Q: What are the two sequences?

A: The target is a type II toxin-antitoxin HicA family toxin from Faecalicatena contorta: MWYFFDILNSNKLTFDIICDIMCIKGIIMSTIEKRIKKFYRKPIPNDITFDDVETLAYYYGCIIKTGGKHGIKVAHVPSGTVIPIPRHGKNVEEAYIKQLKDLFDSIKEEQP

The starting binder is a 66-residue minibinder: SLSAGSKAAIILRIEIDIRLLEAIIKDMRKDEEEEEEEEEEEELAEIIRYIEQLIQILRNMIRELA

Co-folded model of the target and the binder:
Amino acid sequence: MWYFFDILNSNKLTFDIICDIMCIKGIIMSTIEKRIKKFYRKPIPNDITFDDVETLAYYYGCIIKTGGKHGIKVAHVPSGTVIPIPRHGKNVEEAYIKQLKDLFDSIKEEQP
Amino acid sequence: SLSAGSKAAIILRIEIDIRLLEAIIKDMRKDEEEEEEEEEEEELAEIIRYIEQLIQILRNMIRELA
Repeated sequence: MWYFFDILNSNKLTFDIICDIMCIKGIIMSTIEKRIKKFYRKPIPNDITFDDVETLAYYYGCIIKTGGKHGIKVAHVPSGTVIPIPRHGKNVEEAYIKQLKDLFDSIKEEQP
Repeated sequence: SLSAGSKAAIILRIEIDIRLLEAIIKDMRKDEEEEEEEEEEEELAEIIRYIEQLIQILRNMIRELA
């Protein structure tokens, strides 16, 4: 999940820096929300790219590891879950989108 | 001060947030390159600079925690 605002508030950064961050928060969240809306559409889109997956994985608190020559691994350290995703083009196959949705849904349930 | 384990977990979360912001900048740079209107291109560049400033703040926080 997106935690940096909570960390920033607790560290008592300068007022000017905090104001700058608050001004761009809406823009950042709008970009992320657009990606989430596309990712969860029905039927599952056939044009979800690896860049889309990486952005959402980071948003949900996952890390990305390069796996082998042509794939990635989406890892959620707190749960120990790892989803290996092979690369057969620029788009992610539907079966892995389903696995990613299950992971992201479980993360949302743990972190209200 | 915090325990070593708590510091490592916080640092990991900040590092993931930095990676998210870098991914957002990557998208915005693609949009900036495709934008033909000078005013819209300048607006995207300003937003990118603010996000880069935020990334620097987060990196400084990691250094202070380490």

Q: Where do they meet?

A: The binder's first helix lies across target residues including W2, F4, I32, Y58 and the charged R35 and D51. Its second helix covers a hydrophobic patch around the target's I21, I24 and I27. All structures and binding effects here are computed and would need experimental confirmation. Each trial changes the template, meaning the best binder so far.

Q: The first trial is L to V at position 20, where leucine packs against the target's W2, I32, T55, Y58 and Y59. Does predicted binding drop?

A: Yes, sharply, and no reliable pose emerges. Valine is shorter and branches near the backbone, so it probably cannot fill this largely aromatic pocket.

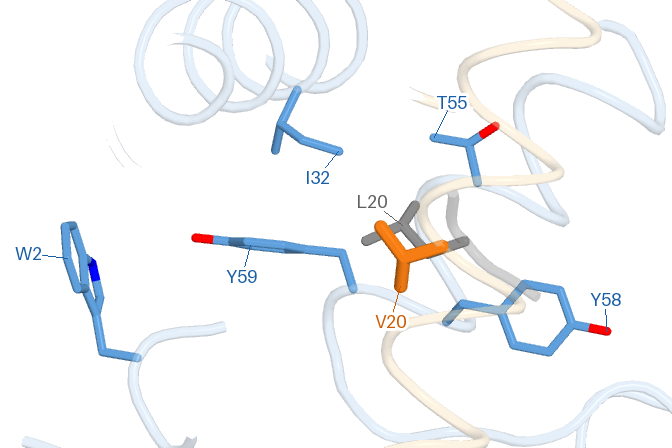
L to V at position 20 beside W2, I32, Y58 and Y59, with the old side chain gray, the new one orange and target residues blue. The close-ups each come from a single predicted structure, whose polar contacts are dashed; a bond that most other predictions lack is treated as absent in the text.

Q: L12 rests on the target's V77. Does L to K at position 12 weaken or strengthen the modelled association?

A: It weakens it greatly, leaving the binder's placement uncertain. A charged side chain likely suits this nonpolar spot poorly.

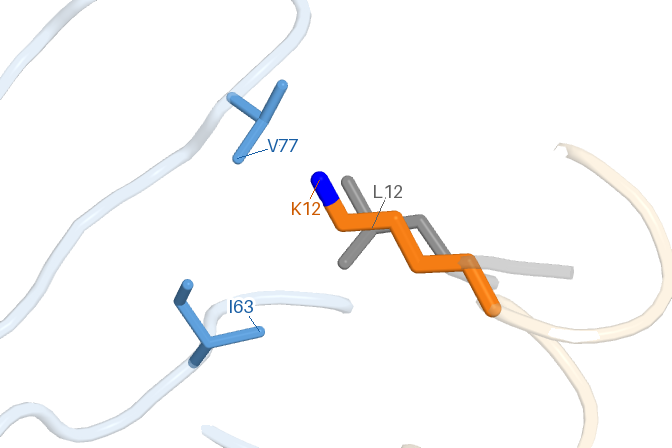
L to K at position 12, with the target's I63 and V77.

Q: Take L to A at position 20 with D to E at position 27. The leucine fills that pocket, and the aspartate forms a salt bridge with the target's R35. Do they help, hurt or neither?

A: They hurt predicted binding badly, with no dependable pose. Alanine would leave the pocket mostly empty, though the longer acid may also contribute.

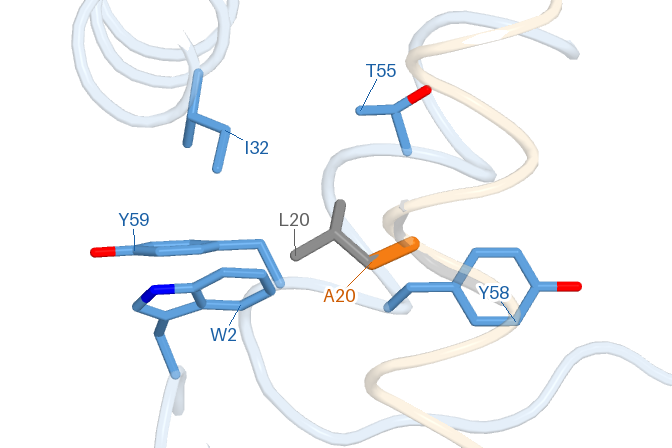
L to A at position 20, overlaid on the template's pose near the target's W2, I32, Y58 and Y59.

Q: Next come D to V at position 17 and D to R at position 27. D17 touches the target's W2 and F4 and hydrogen-bonds to F4's backbone, while D27 pairs with R35. Does computed binding fall?

A: Yes, steeply, and the complex is unresolved. Valine's side chain cannot hydrogen-bond, and arginine would face another positive charge. Either could be responsible.

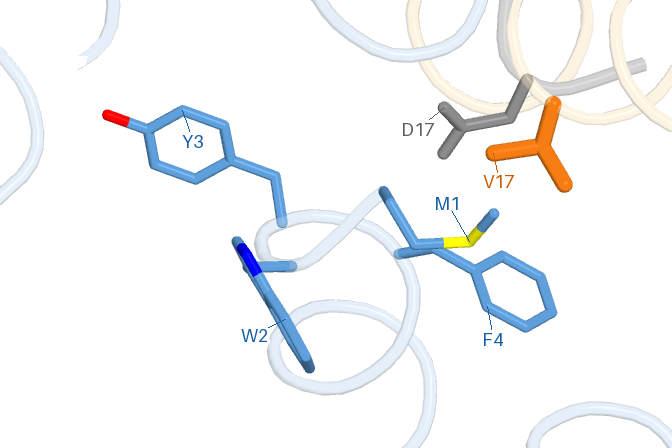
D to V at position 17, with the target's M1, W2, Y3 and F4.

Q: Does D to M at position 17 alone, replacing that same backbone-bonding aspartate, weaken or strengthen the predicted association?

A: It weakens it severely, with no trustworthy pose. This suggests that hydrophobic bulk cannot substitute for the hydrogen bond.

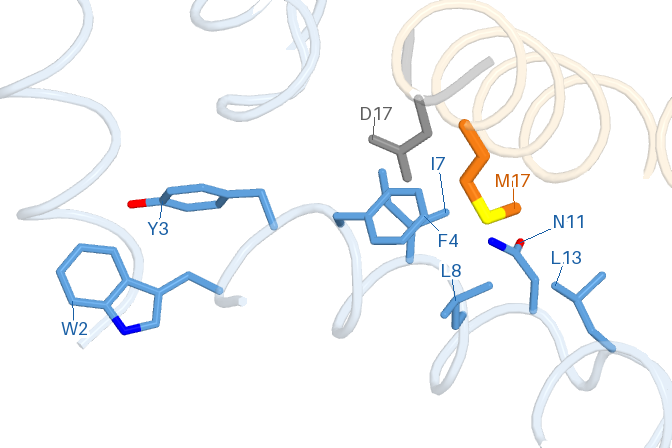
D to M at position 17, near the target's W2, Y3, F4 and I7.

Q: K26 makes a salt bridge with the target's D51. How does K to Y at position 26 rate?

A: It is predicted to hurt greatly, and the binder finds no convincing placement. Losing the positive charge opposite D51 is the likely cause.

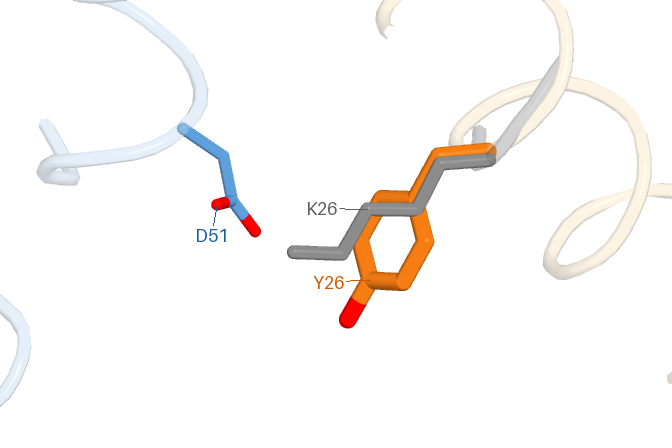
K to Y at position 26, with the target's D51.

Q: Consider R to Q at position 13 with L to I at position 54. R13 touches the target's Y3, and L54 its F4, I21 and I24. Does modelled binding drop?

A: No, it holds about steady, although the pose shifts. Q13 adds the target's W2, while I54 trades F4 for D20. The binder's I10 gains W2 and Y3, its I14 moves from I7 to Y3, and its D17 loses W2 and the bond to F4. Gains may offset losses, and the template stays.

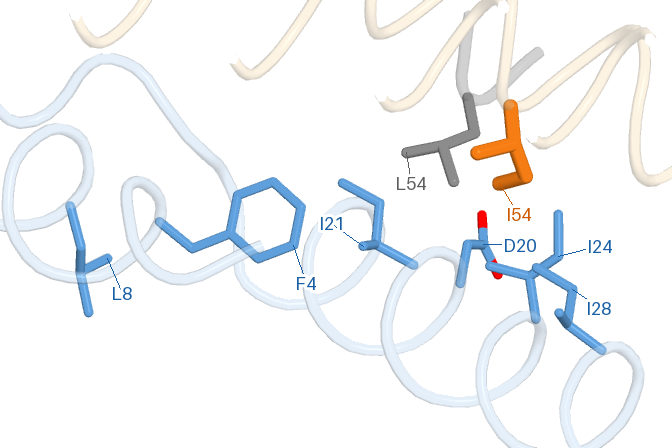
L to I at position 54, among the target's F4, D20, I21 and I24.

Q: Y50 lies against the target's I24. Does Y to K at position 50 weaken or strengthen the computed association?

A: It strengthens it, and this variant becomes the template. K50 still touches I24, so the contacts alone do not explain the gain. Its charge may suit the target's nearby D20.

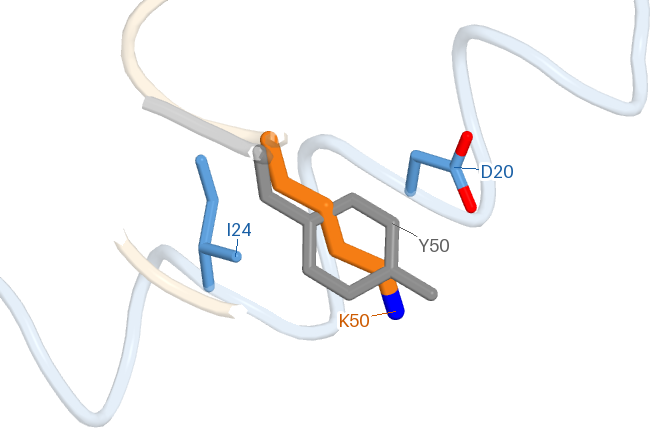
Y to K at position 50, with the target's D20 and I24.

Q: Rate L to I at position 20, in the pocket lined by the target's W2, I32, T55, Y58 and Y59.

A: It hurts badly in the prediction, yielding no reliable pose. Isoleucine matches leucine in size, so the pocket appears to demand shape as well as bulk.

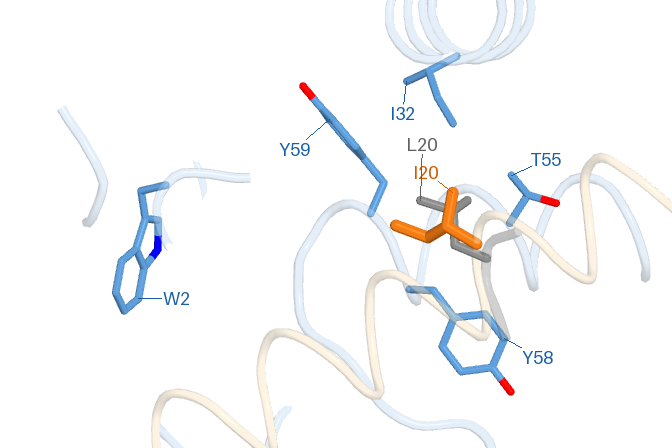
L to I at position 20, beside the target's W2, I32, Y58 and Y59.

Q: Now take A to P at position 23 with K to Q at position 50. A23 touches the target's T55, and K50 its I24. Does expected binding fall?

A: Yes, sharply, and the pose is uncertain. Proline probably disrupts the first helix, but glutamine also removes a charge, and the effects cannot be separated.

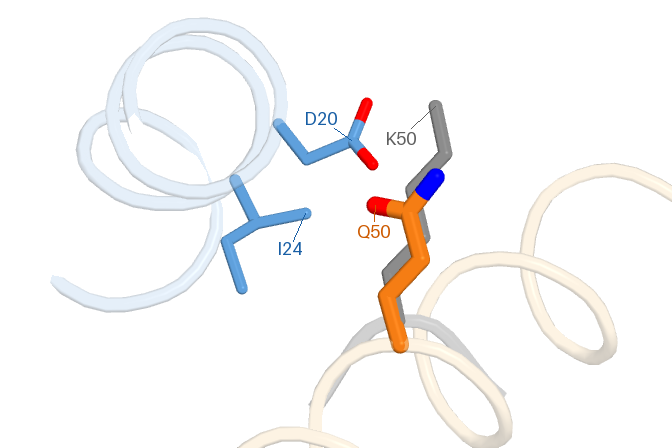
K to Q at position 50, overlaid on the template's pose beside the target's D20 and I24.

Q: I16 contacts the target's Y58, G61 and I63. Does I to V at position 16 weaken or strengthen the modelled association?

A: It weakens it. V16 keeps Y58 and G61 but loses I63, although the binder's L21 picks up the target's I28. Valine seems too short to span this patch.

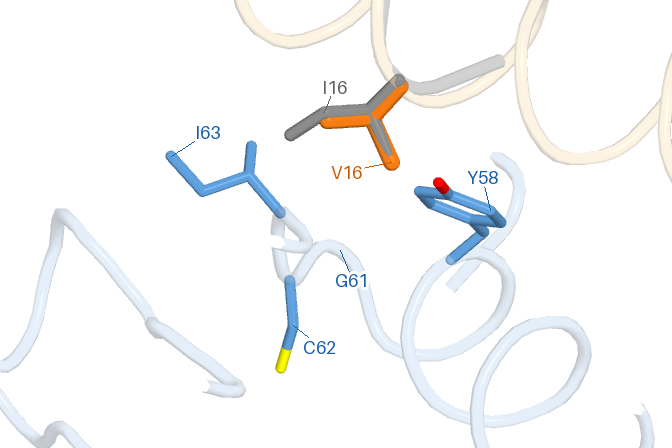
I to V at position 16, with the target's Y58, G61, C62 and I63.

Q: I57 only grazes the target's L8, L13 and I17. Is I to M at position 57 helpful, harmful or neutral?

A: It is about neutral in the prediction, so it is not kept. M57 settles against the target's L13, I17 and I21, but that closer packing brings no clear benefit.

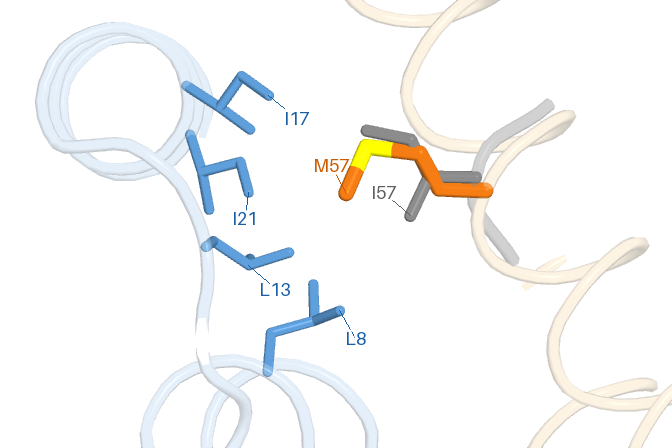
I to M at position 57, with the target's L8, L13, I17 and I21.

Q: Judge I to M at position 14 with L to W at position 54. I14 touches the target's I7, and L54 its F4 and I21. Does computed binding drop?

A: No, it barely moves, and the template stands. M14 keeps I7, and W54 adds the target's I24 and I28, while the binder's L58 loses F4. The patch seems to accommodate a large ring without rewarding it.

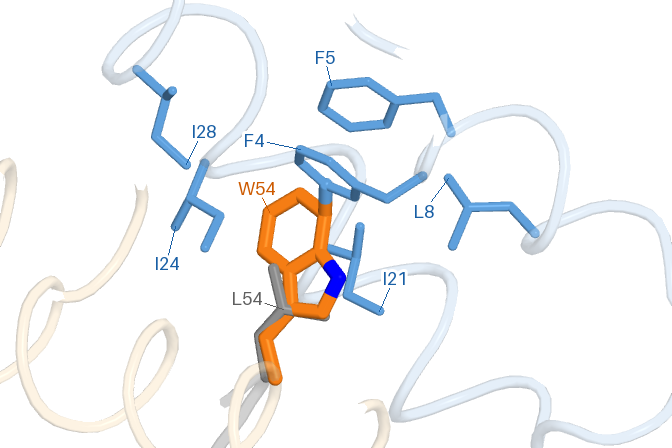
L to W at position 54, among the target's F4, I21, I24 and I28.

Q: The binder's I16 meets the target's Y58, G61 and I63, and its I24 meets I28 and I32. Do I to L at position 16 and I to V at position 24 weaken or strengthen the predicted association?

A: They weaken it greatly. L16 trades the target's Y58 for C62, V24 trades I28 for T31, and the binder's L21 gains I28. Either change could spoil the fit around the neighbouring L20.

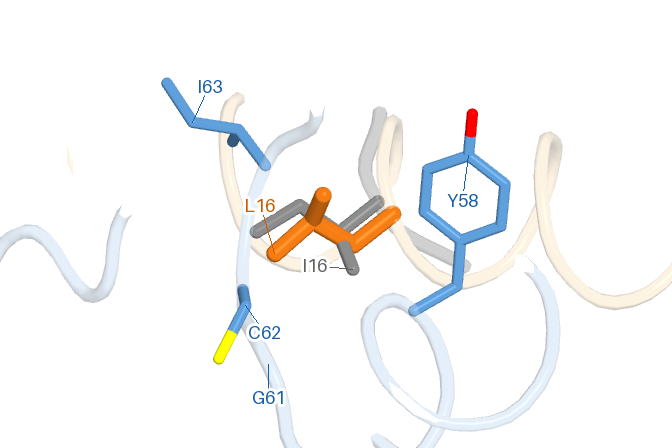
I to L at position 16, with the target's Y58, G61, C62 and I63.

Q: Rate R to Q at position 13 with A to M at position 23. R13 touches the target's Y3, and A23 its T55.

A: The pair helps predicted binding and enters the template. Q13 keeps Y3 and hydrogen-bonds to the backbone of the target's M1, while M23 extends across D51, T55 and Y58. Both plausibly contribute, but neither appears alone in any trial.

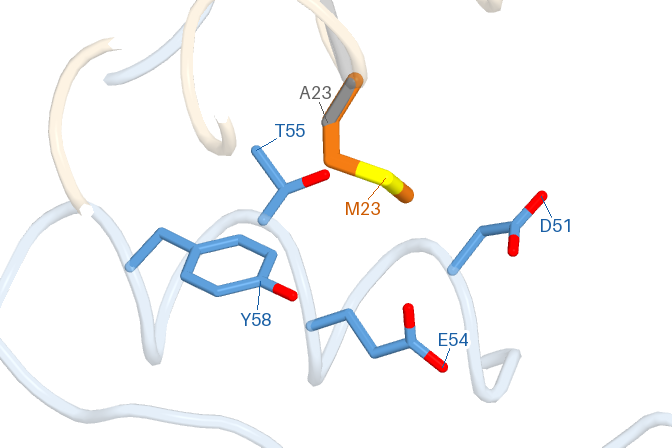
A to M at position 23, with the target's D51, E54, T55 and Y58.

Q: Take R to H at position 19 with I to H at position 47. R19 rests on the target's Y58, and I47 on its I27. Does modelled binding drop?

A: No, it stays about level, and the changes are not adopted. Each histidine keeps its predecessor's partner, suggesting some tolerance at these positions.

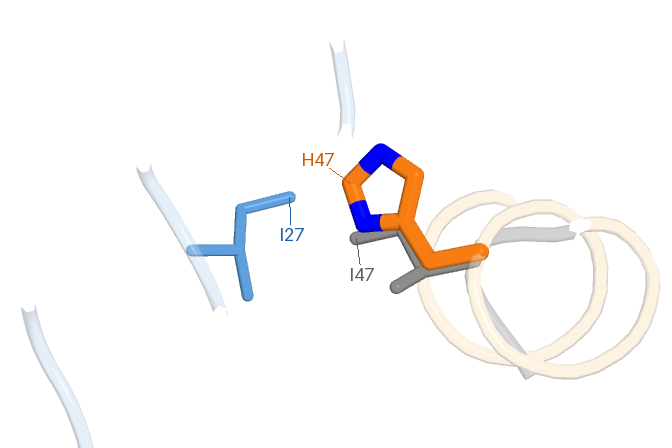
I to H at position 47, with the target's I27.

Q: Which design is best overall?

A: The one carrying Q13, M23 and K50, predicted to bind far better than the start: SLSAGSKAAIILQIEIDIRLLEMIIKDMRKDEEEEEEEEEEEELAEIIRKIEQLIQILRNMIRELA

In its confidently modelled interface, K50 forms a salt bridge with the target's D20, and D17 hydrogen-bonds to the backbone of the target's Y3.

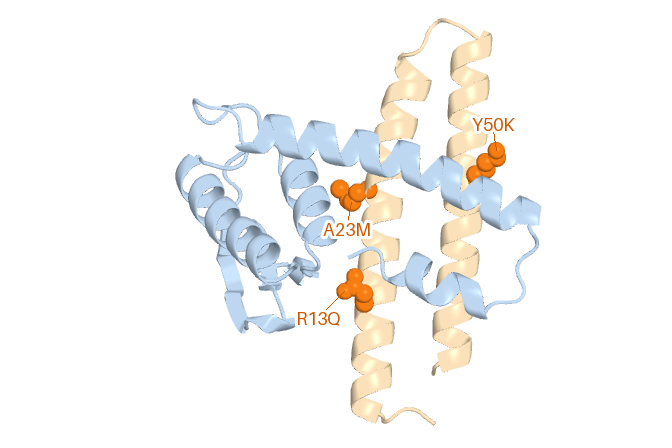
The whole final complex, with the target pale blue, the binder pale orange and side chains that differ from the start as orange spheres.

Q: What does this target want from a binder?

A: The predictions favor leucine at position 20 in the aromatic pocket, isoleucine at 16 reaching from the target's Y58 to I63, and leucine at 12 against its V77. Around these they favor aspartate at 17 for backbone bonding and lysines at 26 and 50 facing the target's D51 and D20. Glutamine at 13 with methionine at 23 is favored as a pair. Aspartate at 27 and isoleucine at 24 seem worth keeping, though neither is changed alone, while positions 14, 19, 47, 54 and 57 look more forgiving.

The predictions disfavor shrinking or reshaping residues 16 and 20, lysine at 12, nonpolar replacements at 17, tyrosine at 26 and, probably, proline within the first helix.